# Engineering a nanobody against a bacterial GFA family protein

The target was a GFA family protein from bacteria.

Target sequence: MISGTCHCKSVAFEIDKDTLSVRYCYCETCRKLSGADYSSVARVSRERFRITRGDENLLCYESRPGKNRFHCSKCFSPIYVITGNETTFLRVRLGLLDGEPKVDVTGHMWVSEKPAWRTIEDDLPIYTHEYTGDSLL

Starting nanobody, numbered sequentially rather than by an antibody scheme: QVQLQESGGGLVQAGGSLRLSCAASGSISGRKFMTWYRQAPGKQREWVATMNINGNLSYASSVEGRFTLSRDNAKNTVYLQMNSLKPEDTAVYYCNLLNRGRFYWGQGTQVTVSS

Predicted complex (target, then binder):
């Protein structure tokens, strides 16, 4: 069981897994909404995820039709993302995890929008756009 | 625990209309995130429309302008008004509720559009 909290601790969640598969996304939306060079997201089966505290403290931002990004309303920590056409998974922000659970970073998405100042120095798979053909989880 | 009940499916000729209902019961937060999906034979389940927790309505491009979400908060019910129906809208339509980060599915209601 992996757990996470937002910065102010008003929102908490659990993931019924021991290890998370993680991808880095460099698209402009991910960069602007993270305030960083990229976002780190774990794809999690929807049935393995639950909000354990503070569901009433969530707000959502629809960044495009069907893509809803949930944030803590008090500290604005980004929590998770739902994409309408992805019925079996959701995406959880890695930075909210408590402790140091096992993480397997599996690749880089939207490298075509990666800022030049960021260098990829690993040998992981690189995709110019969204990797929609692989179910890695 | 949460339970969803879809209704309103049926057979209709092309160009016709149907209204689907999704009634939710159980321990539900006051802010609803409800989604309609559909699945045609031999195809993957497809997103149709969402009402998010802020009350924002969004639609897949294939249905935008023809389908309209609405709600009756007193009945805990969300509606999908489907106008100008086409044979390609034929599918089982599923209601989905997000409650406390978990997803709940209804049993589905068949919509068949004949030409």
């Amino acid at each position: 069981m992996i757990s996470g909290t937002c910065h102010c601790k008003s929102v908490a969640f659990e993931i019924d897994k021991d290890t998370l598969s993680v991808r880095y996304c460099y698209c402009e939306t991910c960069r602007k909404l993270s305030g960083a060079d990229y976002s780190s997201v774990a794809r999690v089966s929807r049935e393995r995820f639950r909000i354990t505290r503070g569901d009433e403290n969530l707000l959502c931002y629809e960044s495009r039709p069907g893509k809803n990004r949930f944030h803590c309303s008090k500290c604005f920590s980004p929590i998770y993302v739902i994409t309408g056409n992805e019925t079996t998974f959701l995406r959880v922000r890695l930075g909210l995890l408590d402790g140091e659970p096992k993480v397997d970073v599996t690749g880089h998405m939207w490298v075509s929008e990666k800022p030049a100042w960021r260098t990829i120095e690993d040998d992981l798979p690189i995709y110019t756009h969204e990797y929609t053909g692989d179910s890695l989880l | 625990q949460v339970q969803l009940q879809e209704s309103g499916g049926g057979l209709v000729q092309a160009g016709g209309s149907l209204r689907l209902s999704c009634a939710a019961s159980g321990s539900i937060s006051g802010r609803k995130f409800m989604t309609w999906y559909r699945q045609a034979p031999g195809k993957q389940r497809e997103w149709v429309a969402t009402m998010n927790i802020n009350g924002n309505l969004s639609y897949a491009s294939s249905v935008e302008g023809r389908f309209t979400l609405s709600r009756d908060n007193a009945k805990n019910t969300v509606y999908l008004q489907m106008n100008s129906l086409k044979p390609e809208d034929t599918a089982v339509y599923y209601c989905n509720l997000l409650n406390r980060g978990r997803f709940y599915w209804g049993q589905g209601t068949q919509v068949t559009v004949s030409s």

All structures and effects on binding described here came from computational prediction, not laboratory measurement.

## Round 1: Asn99 and Arg100

Two swaps were made in the binder's CDR3 loop, asparagine 99 to glutamine and arginine 100 to tyrosine. Judged against the starting design, the predicted hold on the target was firmer.

Gln99 grazed target Asp55, whereas Asn99 had made no stable contact. Tyr100 kept arginine's main-chain hydrogen bond with target Ile51 and its packing against Asp55, and added a backbone hydrogen bond to Asp55. These gains may have outweighed binder Phe103 leaving target Ile82, though neither swap could be credited alone. The variant became the current lead.

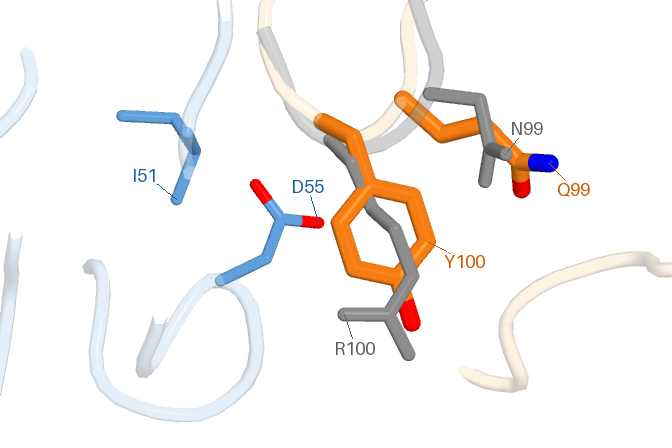
Arginine 100 to tyrosine and asparagine 99 to glutamine beside target Ile51 and Asp55, with old side chains gray, new ones orange and target residues blue. In every panel, a dashed line is a polar contact in that particular model; only those that persist from model to model count as bonds in the text.

## Round 2: Ile53 and Asn56

CDR2 received isoleucine 53 to proline and asparagine 56 to serine. Predicted affinity decreased sharply.

Ile53 had nestled against target Leu58, Leu59, Cys60 and Phe70, while Asn56 only brushed target Glu62. The variant could not be placed reliably and was dropped. Proline may have covered this hydrophobic patch poorly or distorted the loop.

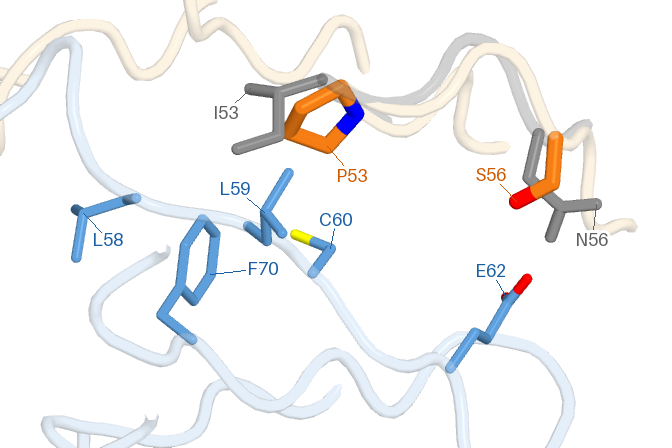
Isoleucine 53 to proline and asparagine 56 to serine, overlaid on the earlier pose beside target Leu58, Leu59, Cys60, Glu62 and Phe70.

## Round 3: Leu98

The swap of leucine 98 to histidine, in CDR3, looked like an improvement in predicted binding.

Leucine had rested against target Phe70. Histidine also reached target Tyr80 and Ile82 and hydrogen-bonded to Tyr80, suggesting that a ring with polar atoms suited this aromatic site. Binder Phe103 shifted from target Thr87 to Ile82 and Leu90, and binder Arg102 gained a hydrogen bond to the backbone of target Glu47, although binder Tyr37 lost one to target Gly84. His98 was carried forward.

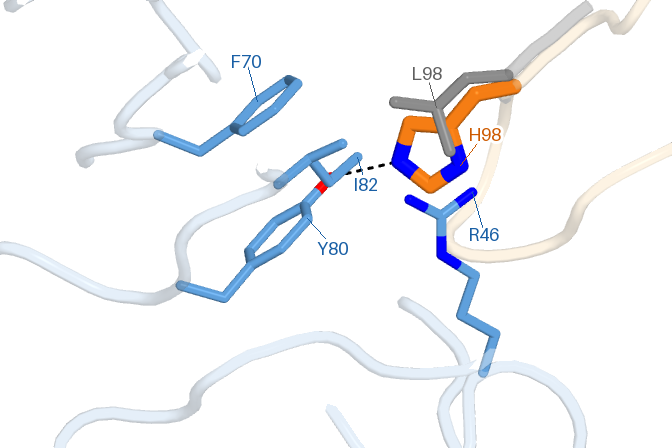
Leucine 98 to histidine among target Arg46, Phe70, Tyr80 and Ile82.

## Round 4: Asn54 and Phe103

Asparagine 54 to arginine in CDR2 was paired with phenylalanine 103 to tyrosine in CDR3. In predicted binding, the advantage went to the current lead by a wide margin.

Asn54 had hydrogen-bonded to the backbone of target Cys60, and Phe103 had lain against target Arg46, Ile82 and Leu90. No dependable binding geometry emerged. The long arginine or the added hydroxyl may have fitted badly, but their effects could not be separated.

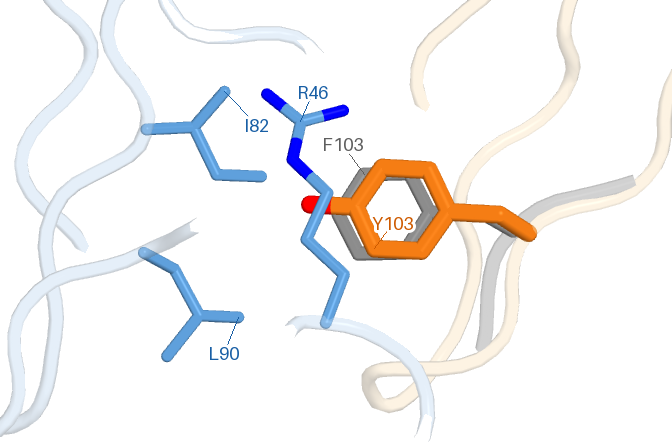
Phenylalanine 103 to tyrosine, overlaid on the earlier pose beside target Arg46, Ile82 and Leu90.

## Round 5: Ile53

With the CDR2 swap of isoleucine 53 to tryptophan in place, the target was predicted to be engaged far worse than by the current lead.

The variant's position on the target was uncertain. Tryptophan is also hydrophobic, so size or shape was the likely problem: the patch formed by target Leu58, Leu59, Cys60 and Phe70 apparently preferred a compact side chain. Ile53 stayed.

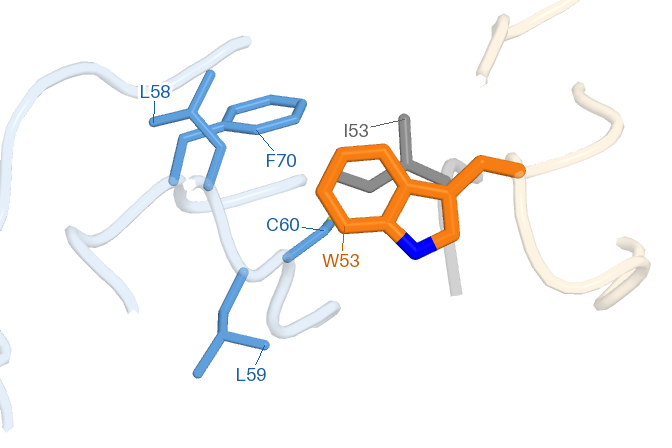
Isoleucine 53 to tryptophan beside target Leu58, Leu59, Cys60 and Phe70.

## Round 6: Gly101

When glycine 101 to proline was applied to CDR3, predicted binding went down steeply.

Glycine had skimmed target Arg46, Phe49, Arg50, Ile51 and Asp55. Pro101 took over the main-chain hydrogen bond with target Ile51 from binder Tyr100. Contacts shifted as far away as the framework, where binder Trp47 lost target Asn85 and binder Tyr37 gained target Arg46. Proline's rigid backbone probably forced a less favorable fit, and glycine was retained.

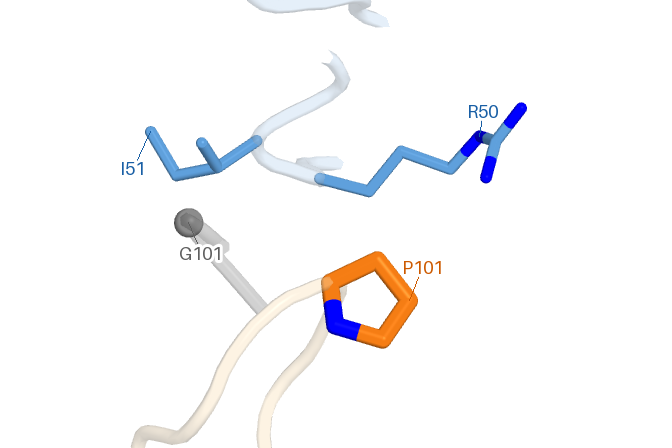
Glycine 101 to proline beside target Arg50 and Ile51, with the old binder overlaid on the new pose.

## Round 7: Tyr100

The CDR3 swap of tyrosine 100 to isoleucine gave a looser predicted hold than that of the current lead.

Isoleucine kept the same interactions with target Ile51 and Asp55, so local contacts did not explain the decline. Elsewhere, hydrogen bonds disappeared between binder Trp47 and target Asn85, and between binder Arg102 and target Glu47, hinting at an indirect effect. The swap was discarded.

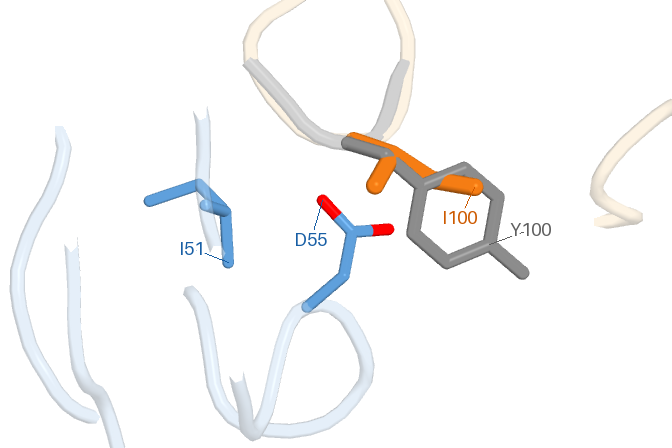
Tyrosine 100 to isoleucine beside target Ile51 and Asp55.

## Round 8: His98 and Tyr100

CDR3 received histidine 98 to leucine and tyrosine 100 to glycine. Computed affinity decreased.

Leu98 touched target Phe70 and Ile82 but gave up both the packing and the hydrogen bond with Tyr80. Gly100 preserved the backbone bonds to target Ile51 and Asp55 but had no side chain to lay against Asp55. The result agreed with round 3, although glycine may have contributed. Neither swap was kept.

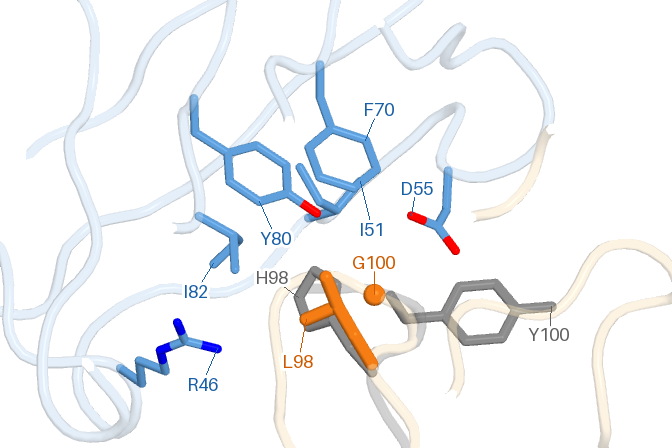
Histidine 98 to leucine and tyrosine 100 to glycine beside target Ile51, Asp55, Phe70, Tyr80 and Ile82.

## Round 9: Asn52 and Gly101

Asparagine 52 to arginine in CDR2, together with glycine 101 to tyrosine in CDR3, looked like a large step backward in predicted binding.

Asn52 had touched target Cys60 and hydrogen-bonded to target Asn68, while Gly101 had lain close to the target surface. The variant had no trustworthy placement and was set aside. Both swaps added bulk, so crowding at either site was plausible.

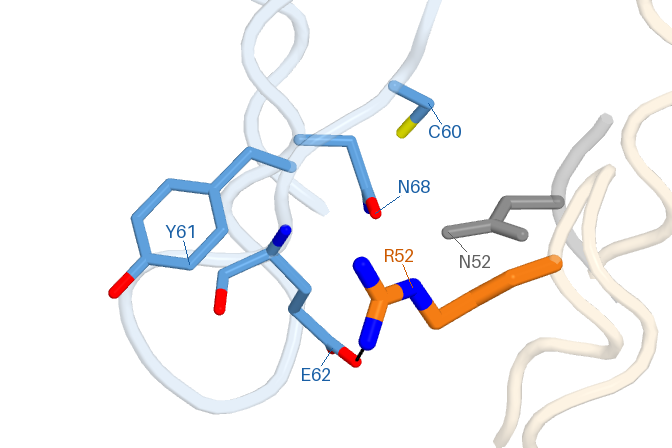
Asparagine 52 to arginine beside target Cys60, Tyr61, Glu62 and Asn68.

## Round 10: Arg31 and Arg102

Arginine 31 to isoleucine in CDR1 was combined with arginine 102 to lysine in CDR3. The advantage in modelled binding lay with the current lead.

Arg31 had hydrogen-bonded to the target backbone at Glu56 and Leu58, and Arg102 at Glu47 and Phe49. Ile31 made no lasting contact. Lys102 lost arginine's bonds and its packing against target Arg50, yet remained near that residue's like charge. Arginine's multiple hydrogen-bond donors may therefore have mattered at one or both positions.

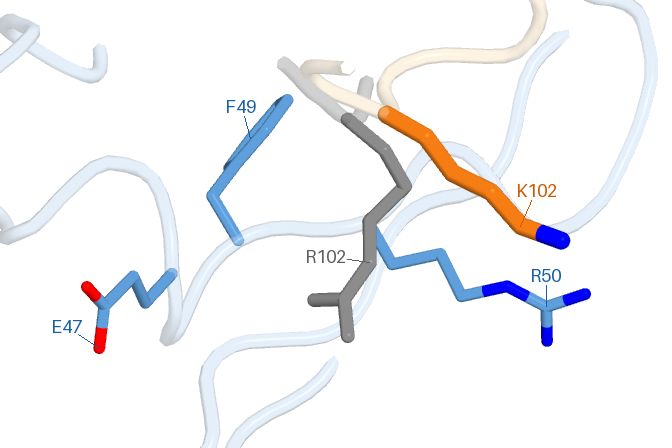
Arginine 102 to lysine beside target Glu47, Phe49 and Arg50.

## Round 11: Lys32 and Tyr100

With lysine 32 to leucine in CDR1 and tyrosine 100 to arginine in CDR3, the target was predicted to be engaged better than by the current lead.

Neither residue at position 32 contacted the target consistently, and Arg100 kept tyrosine's interactions with target Ile51 and Asp55, so local contacts offered little explanation. In the framework, binder Tyr37 regained its hydrogen bond to target Gly84 and binder Trp105 settled against target Thr87, suggesting better overall seating. Both swaps entered the current lead.

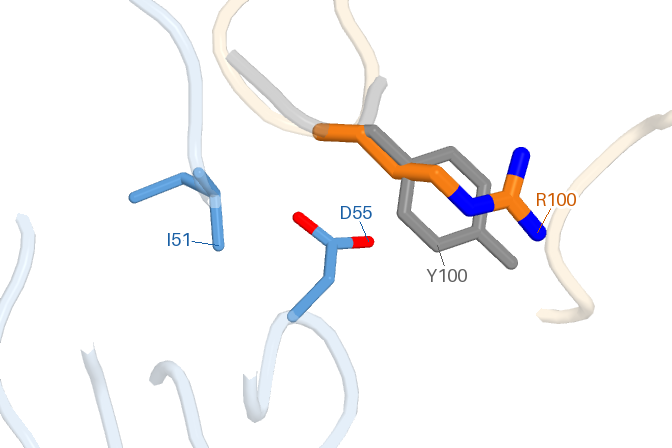
Tyrosine 100 to arginine beside target Ile51 and Asp55.

## Round 12: His98 and Arg100

When histidine 98 to leucine and arginine 100 to glycine were applied to CDR3, predicted binding went down.

Leu98 retained target Phe70 but lost Tyr80 and Ile82. Gly100 kept its backbone bonds without packing against target Asp55. As in round 8, those bonds apparently could not make up for the missing side-chain contacts, and the pair was rejected.

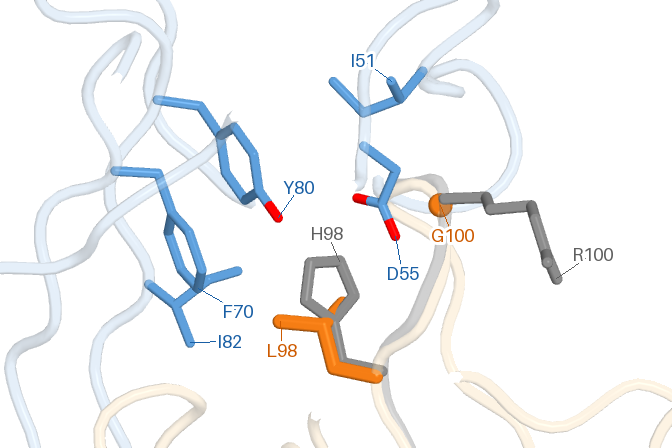
Histidine 98 to leucine and arginine 100 to glycine beside target Ile51, Asp55, Phe70, Tyr80 and Ile82.

## Round 13: Arg31 and Arg100

Arginine 31 to valine in CDR1 accompanied arginine 100 to asparagine in CDR3. Judged against the current lead, the predicted hold was much looser.

Arg31 had hydrogen-bonded to the target backbone at Asp55, Glu56 and Leu58, whereas the short, nonpolar valine found no stable partner. Asn100 preserved its predecessor's contacts, but the framework gains of round 11 vanished. Position 31 was the likelier cause, although it was never changed alone. Both arginines stayed.

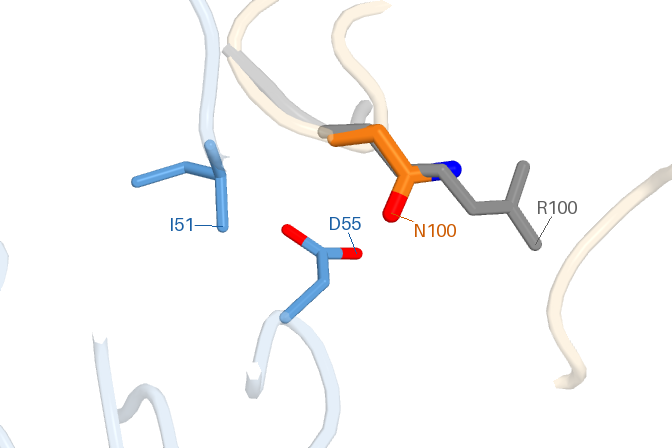
Arginine 100 to asparagine beside target Ile51 and Asp55.

## Round 14: Ser58 and Phe103

Serine 58 to threonine in CDR2 was paired with phenylalanine 103 to aspartate in CDR3. Predicted affinity was roughly maintained.

Thr58 kept serine's hydrogen bond to target Glu62 and its contact with Pro65, and also packed against Glu62. Asp103 traded packing against target Arg46, Ile82 and Leu90 for a salt bridge with Arg46, while binder Arg102 lost its bond to target Glu47. Gains and losses may have cancelled, and the current lead was unchanged.

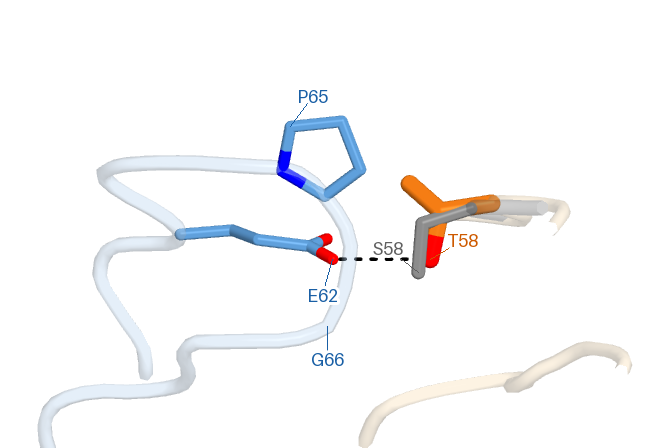
Serine 58 to threonine beside target Glu62, Pro65 and Gly66.

## Round 15: Leu57 and Ser58

Leucine 57 to histidine and serine 58 to histidine, both in CDR2, looked like a major step backward in predicted binding.

His57 lost leucine's glancing contact with target Glu62. His58 hydrogen-bonded to Glu62 and lay against it but, unlike serine or threonine, missed target Pro65. A ring may have been too bulky there, though these modest changes did not fully explain so large a drop. Neither swap was adopted.

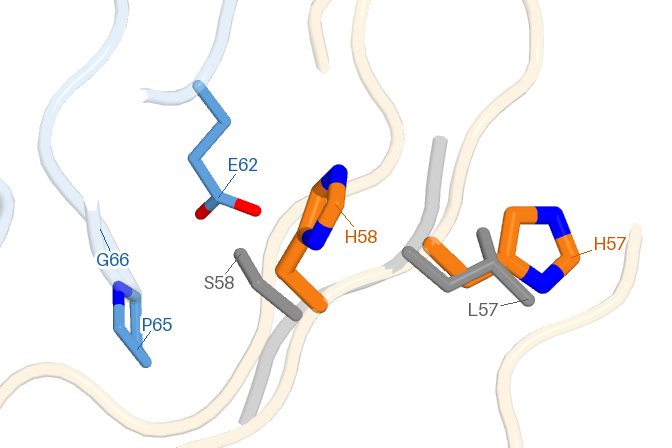
Serine 58 to histidine and leucine 57 to histidine beside target Glu62, Pro65 and Gly66.

## The resulting design

The best design came from round 11 and was predicted to bind far better than the start. It carried lysine 32 to leucine, leucine 98 to histidine and asparagine 99 to glutamine, with position 100 back at arginine.

Final sequence: QVQLQESGGGLVQAGGSLRLSCAASGSISGRLFMTWYRQAPGKQREWVATMNINGNLSYASSVEGRFTLSRDNAKNTVYLQMNSLKPEDTAVYYCNLHQRGRFYWGQGTQVTVSS

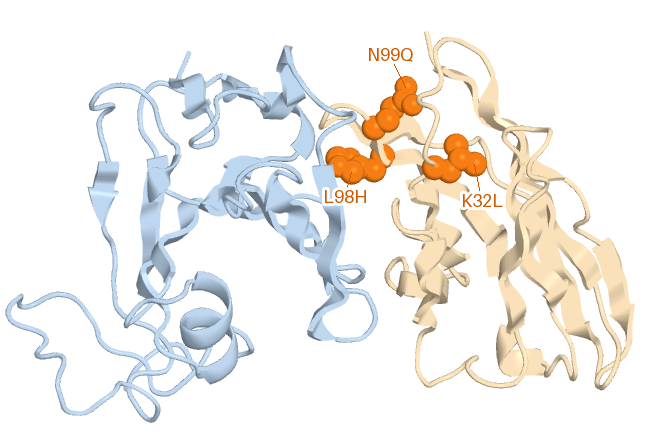
The whole final complex, with the target pale blue, the binder pale orange and side chains that differ from the start as orange spheres.

## What the target wanted from a binder

The predictions favored histidine at binder position 98, packing against target Phe70, Tyr80 and Ile82 while hydrogen-bonding to Tyr80. They also favored a compact hydrophobic Ile53 on the patch around target Leu59, and a flexible Gly101. Single swaps supported all three preferences.

Paired swaps suggested, less firmly, keeping binder Arg31 and Arg102 to bond with the target backbone, short polar Asn52 and Asn54 near target Cys60, and a small hydroxyl side chain at position 58 facing target Glu62. Binder position 100 bonded through its backbone, with arginine or tyrosine in the leading designs. Position 103 accepted phenylalanine or, alongside Thr58, an aspartate paired with target Arg46.

The predictions disfavored tryptophan at binder position 53, isoleucine at 100 and proline at 101, as well as combinations that enlarged residues 52, 54 or 58 or replaced Arg31 with a nonpolar side chain.